# Editing a minibinder against cytochrome c553

The target was the bacterial periplasmic monoheme cytochrome c553.

Target sequence: MKKILIATSLFACALFASDGAALYKKCATCHGANGEKVALGKSKVIKDMSKANFIAAMKGYKDGSYGGPMKGLMKGQVASLSDADIEALANHIIK

Starting binder sequence: PPPLSNVYKILALALEGIVGEAGSARARRLLRRLAREAEAGNVAEARRVARRLVRRLRRRARRFLEENFGDVGEEAEPEARAVRRELRRLLQ

Every structure and binding effect described here was computed, not measured.

## Candidate 1: Glu77 to Asp

Binder Glu77, in a loop lying against target Leu40 and Gly41, was shortened to Asp. The prediction was a tighter binder than the starting design, so this became the parent, the design carried into further edits. Asp77 touched the same two residues. The shorter acid may have fitted this target loop with less flexibility to lose, though the contacts alone did not explain the gain.

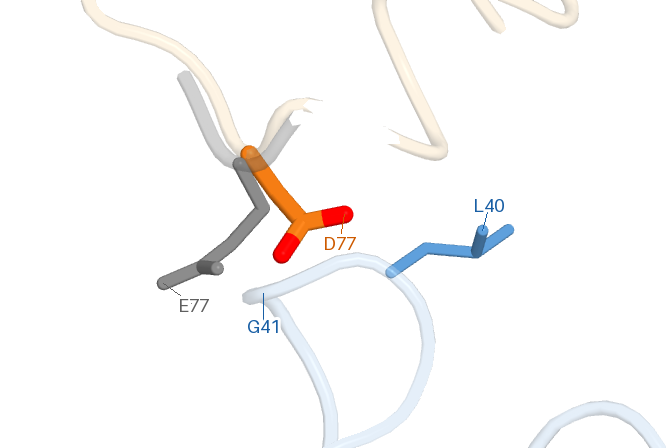
Glu77 to Asp beside target Leu40 and Gly41, with the old side chain gray, the new one orange and target residues blue. Dashes in these pictures mark polar contacts in a single prediction; the text goes by what most predictions agree on, which may be fewer bonds.

## Candidate 2: Glu21 to Tyr and Glu67 to Trp

Binder Glu21, in a loop, grazed target Ser80, while Glu67 in helix 3 grazed target Pro69. Predicted binding with Tyr and Trp in their places worsened, and the parent stayed. Trp67 lay against target Lys71, but Tyr21 found no lasting partner. The added bulk or lost charge at either position could have been responsible.

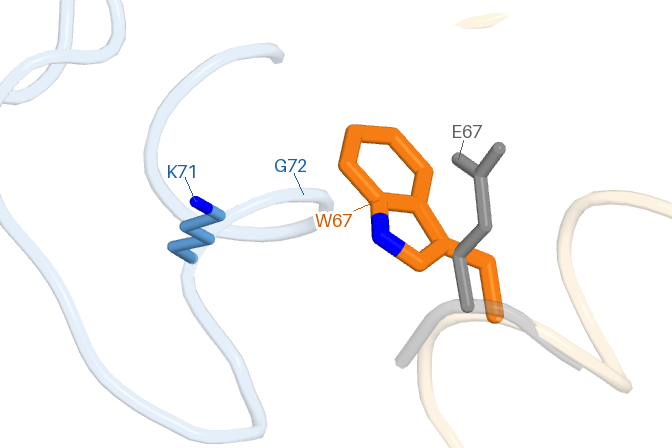
Glu67 to Trp near target Lys71 and Gly72.

## Candidate 3: Glu79 to Tyr

Glu79 in binder helix 4 formed a salt bridge with target Lys37. The Tyr variant was predicted to bind the target less strongly than the parent and was dropped. Tyr79 only brushed target Leu40, probably a poor trade for a charge pair.

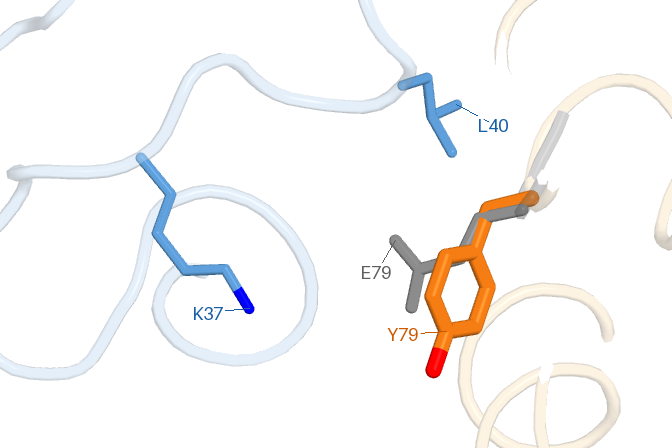
Glu79 to Tyr with target Lys37 and Leu40.

## Candidate 4: Phe69 to Tyr

Binder Phe69, in helix 3, rested on target Met70, and the edit added a hydroxyl to its ring. The computed outcome was a far looser binder than the parent. The candidate could not be placed reliably on the target. A likely reason was that this greasy contact left no room or hydrogen-bond partner for a hydroxyl.

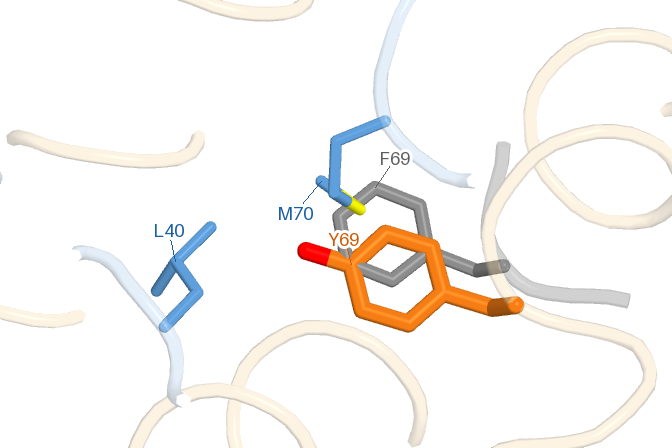
Phe69 to Tyr with target Leu40 and Met70.

## Candidate 5: Ile10 to Asn

Ile10 in binder helix 1 sat against target Cys30. With Asn there, predicted binding worsened sharply, and no trustworthy bound structure emerged. Swapping a branched hydrocarbon for an amide probably removed hydrophobic packing and introduced a group that was costly to take out of water.

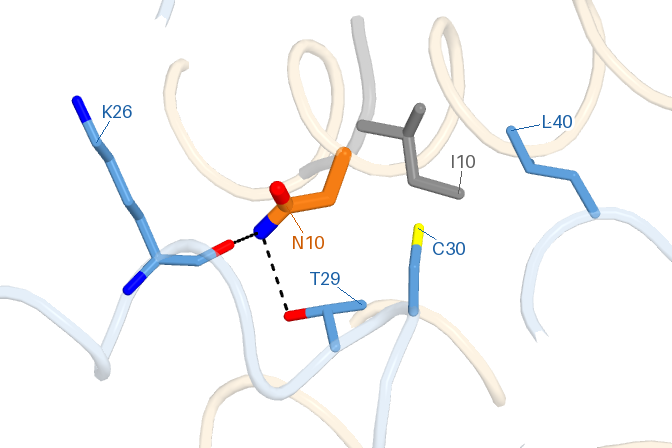
Ile10 to Asn among target Lys26, Thr29, Cys30 and Leu40.

## Candidate 6: Asn6 to His and Ala76 to Ser

Binder Asn6, in helix 1, only just reached target Thr29, and the binder's loop residue Ala76 had no consistent contact. With His6 and Ser76, the variant was expected to bind more strongly than the parent, and both edits were kept.

His6 settled against Thr29, Ser76 still had no steady partner, and binder Asp71 gained a salt bridge to target Lys42. The ring plausibly covered Thr29 better than the amide had, but neither edit was tested alone.

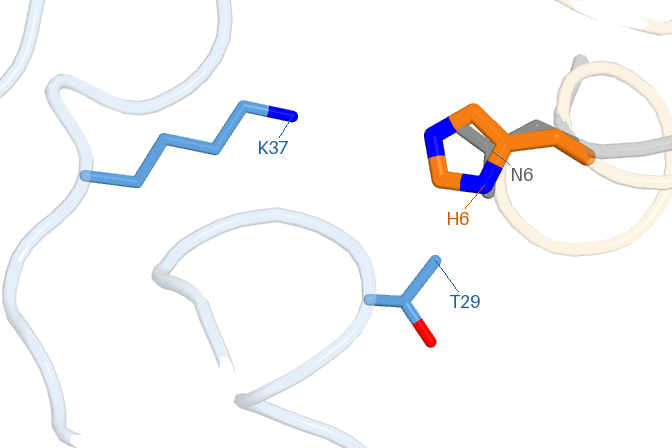
Asn6 to His near target Thr29 and Lys37.

## Candidate 7: Gly20 to Arg

Gly20, a binder loop residue with no regular target contact, became Arg. The prediction put this binder on par with the parent, which was retained. Arg20 hydrogen-bonded to the backbone of target Gly76, and binder Ala14 and Phe69 picked up contacts with target Leu73. The cost of ordering a long side chain, or of losing a loop glycine, may have offset those additions.

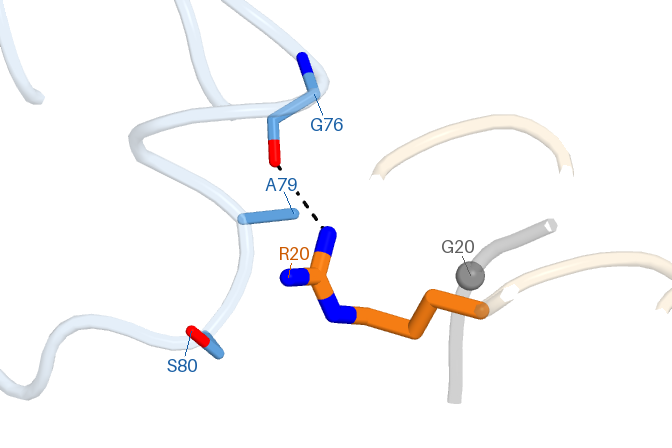
Gly20 to Arg near target Gly76, Ala79 and Ser80.

## Candidate 8: His6 to Leu and Ile10 to Asn

Both edits fell in binder helix 1, where His6 touched target Thr29 and Ile10 touched target Cys30. Modelled binding with the pair fell far below the parent's, leaving no dependable structure. Asn10 had been very damaging alone and could account for this, so little could be learned about Leu6.

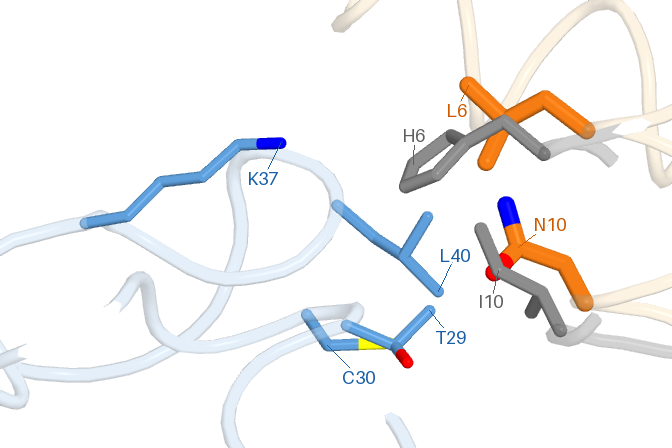
His6 to Leu and Ile10 to Asn with target Thr29, Cys30, Lys37 and Leu40.

## Candidate 9: Ile10 to Asn and Ala80 to Leu

Binder Ile10, on target Cys30, became Asn, while Ala80 in helix 4, on target Leu40, grew to Leu. This variant was predicted to bind far less strongly than the parent, and its placement was uncertain. Extra hydrophobic bulk at position 80 evidently did not rescue Asn10, though its own effect remained unknown.

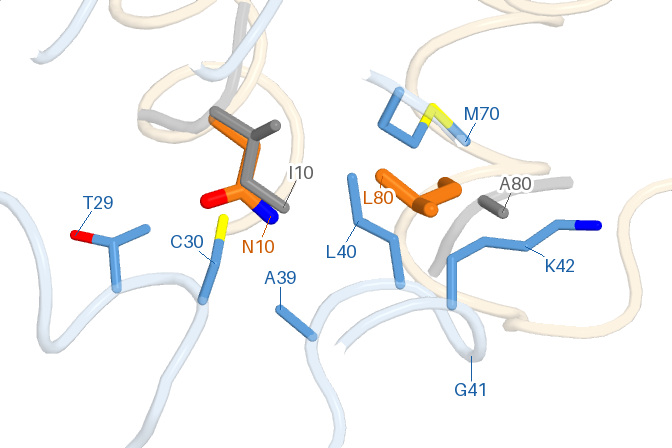
Ala80 to Leu and Ile10 to Asn, overlaid on the parent's pose, with target residues including Thr29, Cys30, Leu40 and Met70.

## Candidate 10: Phe69 to Asn and Asp77 to Leu

Binder Phe69 covered target Met70, and binder Asp77 lay against target Leu40 and Gly41. Changing them to Asn and Leu gave a much looser predicted binder than the parent, with no reliable bound arrangement. Losing the nonpolar ring was a reasonable suspect, given the Tyr69 result, but Leu77 could also have contributed.

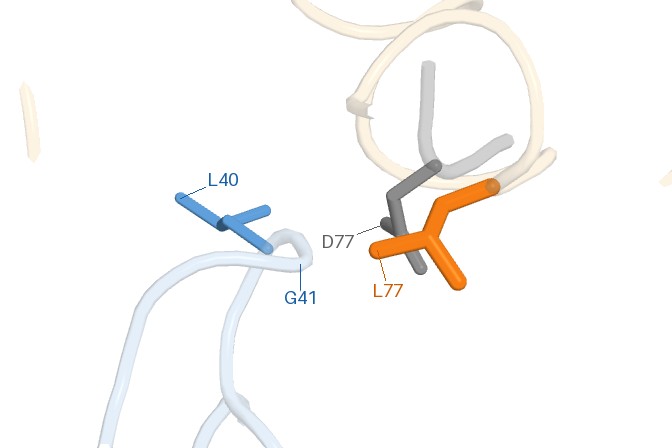
Asp77 to Leu beside target Leu40 and Gly41.

## Candidate 11: Arg47 to Thr and Asn68 to Asp

In binder helix 3, Arg47 had no lasting target contact, whereas Asn68 touched target Met70 and Gly72 and hydrogen-bonded to the backbone of Gly72 and Leu73. Predicted binding with Thr47 and Asp68 held about level, and the parent stayed.

Asp68 preserved all those interactions, and Thr47 remained uninvolved. Asp and Asn share a similar shape and an oxygen that accepts hydrogen bonds, which suggested that this site suited a compact acceptor facing the target's backbone NH groups.

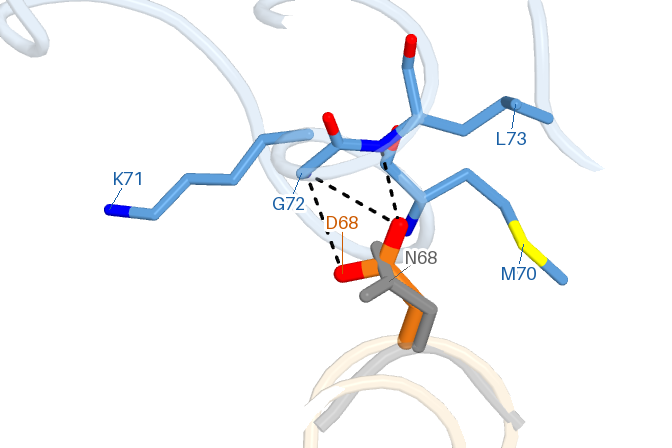
Asn68 to Asp with target Met70, Lys71, Gly72 and Leu73.

## Candidate 12: Leu13 to Asp

Leu13 in binder helix 1 nestled against target Lys26 and Thr29, while its backbone hydrogen-bonded to target Gln77. The Asp variant was computed to bind far more weakly than the parent and could not be positioned with confidence. Despite the nearby lysine, this spot probably needed nonpolar surface, as a lysine offers a hydrocarbon stem as well as a charge.

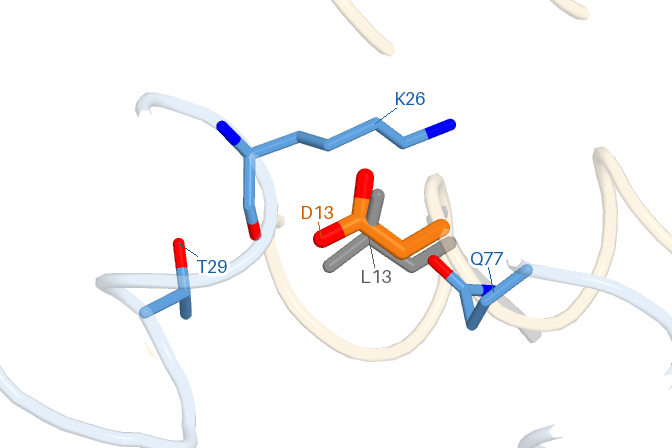
Leu13 to Asp with target Lys26, Thr29 and Gln77.

## Candidate 13: Glu21 to Arg and Leu87 to Met

Binder Glu21 lightly touched target Ser80, and Leu87 in helix 4 had no stable target contact. With Arg21 and Met87, the predicted outcome was a tighter binder, which became the new parent.

Arg21 still only grazed Ser80, and Met87 gained no partner, so the contacts did not explain the improvement. Longer-range electrostatics or altered packing within the binder were possibilities, with neither edit isolated.

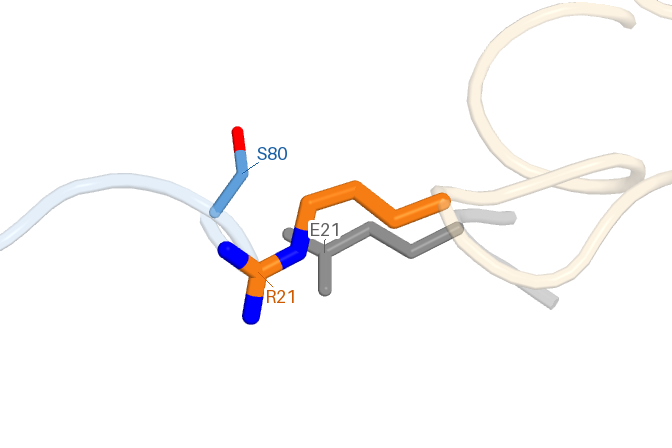
Glu21 to Arg near target Ser80.

## Candidate 14: Val72 to Met

The binder's loop residue Val72 skimmed target Met70. Predicted binding with Met in its place worsened, and the edit was discarded.

Binder Met72 nevertheless packed against target Lys42, Pro69 and Met70. Binder Glu75 also gained a salt bridge to Lys42, and Asp77 a hydrogen bond to the backbone of target Gly41. These additions did not explain the loss, although fitting the longer side chain might have strained the loop.

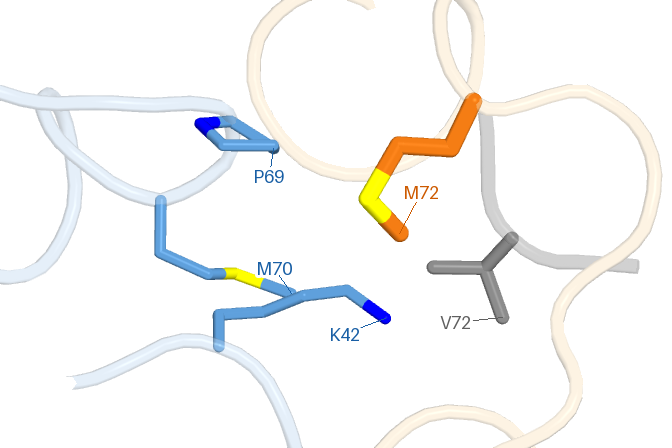
Val72 to Met with target Lys42, Pro69 and Met70, the parent overlaid on the new pose.

## Candidate 15: Asn68 to Tyr and Asp77 to Val

Binder Asn68 bonded to the backbone of target Gly72 and Leu73, while binder Asp77 met target Leu40 and Gly41. The variant with Tyr68 and Val77 was expected to bind much less strongly than the parent, and no credible complex emerged. A bulky ring probably could not reproduce Asn's close backbone bonds, though Val77 may have shared the blame.

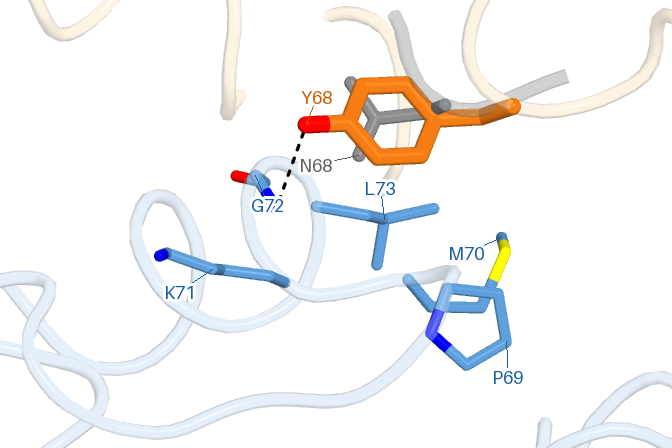
Asn68 to Tyr beside target Pro69 through Leu73.

## Candidate 16: Leu13 to Thr and Asp77 to Tyr

Binder Leu13, against target Lys26 and Thr29, became Thr, and Asp77, against target Leu40 and Gly41, became Tyr. The model indicated a far looser binder than the parent, with uncertain geometry. Thr is shorter, more polar and less suited to helices than Leu, which could have mattered, but its effect could not be separated from that of Tyr77.

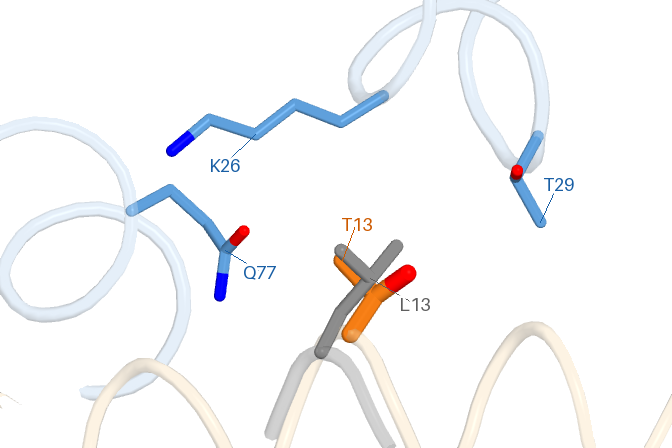
Leu13 to Thr with target Lys26, Thr29 and Gln77.

## Candidate 17: Phe64 to Leu and Met87 to Phe

Phe64 in binder helix 3 leaned on target Leu73, while binder Met87 had no persistent target contact. Computed binding with Leu64 and Phe87 worsened, so the parent stayed. Neither new residue held a target contact, although binder Phe69 gained one with target Leu40. Leu64 was probably too short to reach Leu73, and Phe87 may also have disturbed the binder's own packing.

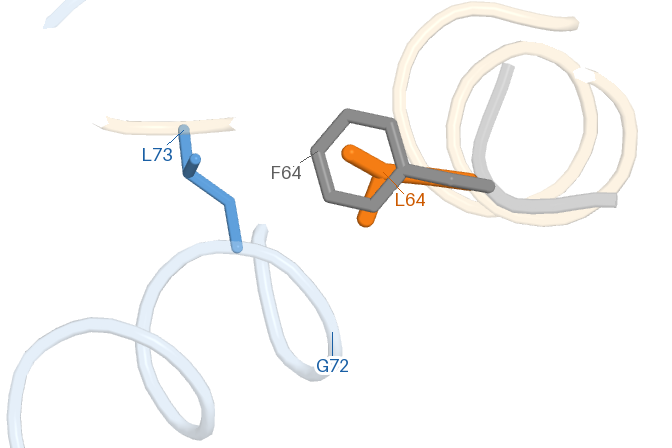
Phe64 to Leu near target Gly72 and Leu73.

## Candidate 18: Leu13 to Met and Glu16 to Val

In binder helix 1, Leu13 touched target Lys26 and Thr29, and Glu16 formed a salt bridge with that same lysine. With Met13 and Val16, the variant was predicted to bind less strongly than the parent and was set aside.

Met13 kept Leu's interactions and added packing against target Gln77, whereas Val16 merely brushed target Gly76. The missing salt bridge was a plausible cause, but Met13 was never tested alone.

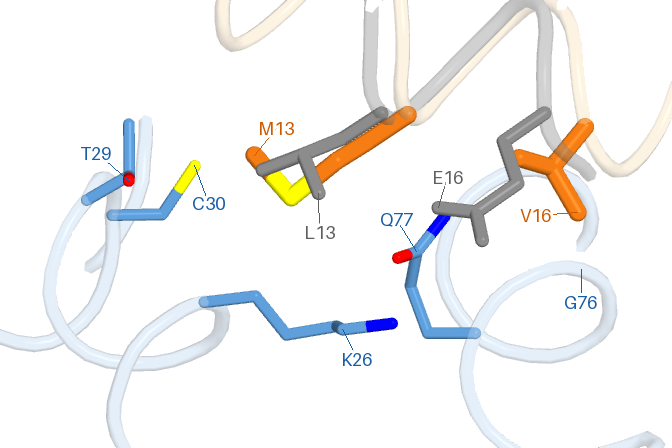
Leu13 to Met and Glu16 to Val with target Lys26, Thr29, Cys30, Gly76 and Gln77.

## Candidate 19: Arg26 to Glu and Asn68 to Phe

Binder Arg26, in helix 2 with no steady target partner, became Glu. Binder Asn68, bonded to the backbone of target Gly72 and Leu73, became Phe. The prediction was a much looser binder than the parent.

Glu26 made no lasting contact, and the binder shifted. Phe68 lay against target Leu40, Lys42, Met70 and Leu73 without the backbone bonds. Binder Ile18, Phe64 and Phe69 gained contacts with target Leu73, Gly72 and Leu40, respectively, while binder His6, Phe69 and Asp77 lost theirs with target Thr29, Met70 and Leu40. Those backbone bonds may have kept the interface aligned, although a charge effect from Glu26 could not be excluded.

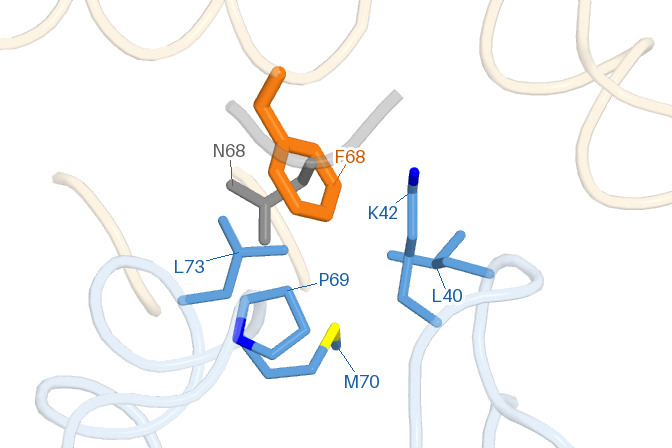
Asn68 to Phe with target Leu40, Lys42, Pro69, Met70 and Leu73, the parent overlaid on the new pose.

## The final design and what the predictions favored

Candidate 13 was the best overall, with a confidently modelled interface and far better predicted binding than the start. It carried Asn6 to His, Glu21 to Arg, Ala76 to Ser, Glu77 to Asp and Leu87 to Met.

Final binder sequence: PPPLSHVYKILALALEGIVGRAGSARARRLLRRLAREAEAGNVAEARRVARRLVRRLRRRARRFLEENFGDVGEESDPEARAVRREMRRLLQ

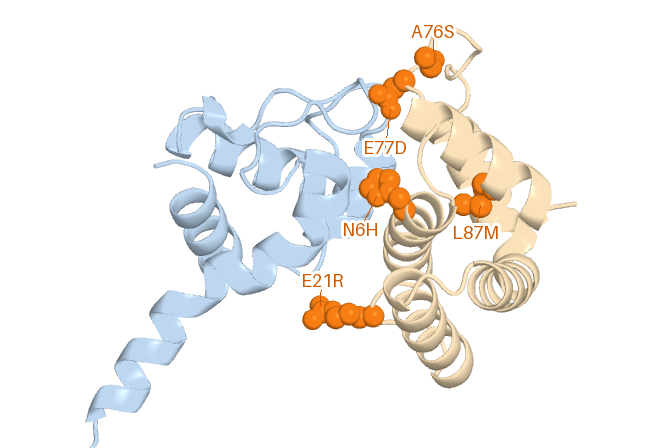
The final complex, with the target pale blue, the binder pale orange and side chains that differ from the start as orange spheres.

The predictions favored nonpolar binder side chains at the main packing sites: Ile10 on target Cys30, Leu13 on target Lys26 and Thr29, Phe69 on target Met70 and, less certainly, Phe64 on target Leu73. Binder position 68 appeared to need a small hydrogen-bond acceptor, Asn or Asp, facing the backbone of target Gly72 and Leu73.

Around those sites, the favored design paired binder Glu16 and Glu79 with target Lys26 and Lys37, set the short Asp77 against target Leu40 and Gly41, and rested His6 on target Thr29. His6, Ser76, Arg21 and Met87 were supported only as parts of paired edits.

The predictions argued most strongly against added polarity at binder positions 10, 13 and 69, even a single hydroxyl on Phe69, and against designs with an aromatic ring at 68. They also disfavored designs that gave up either glutamate's salt bridge, and they did not reward the extra contacts made by long side chains at loop positions 20 and 72.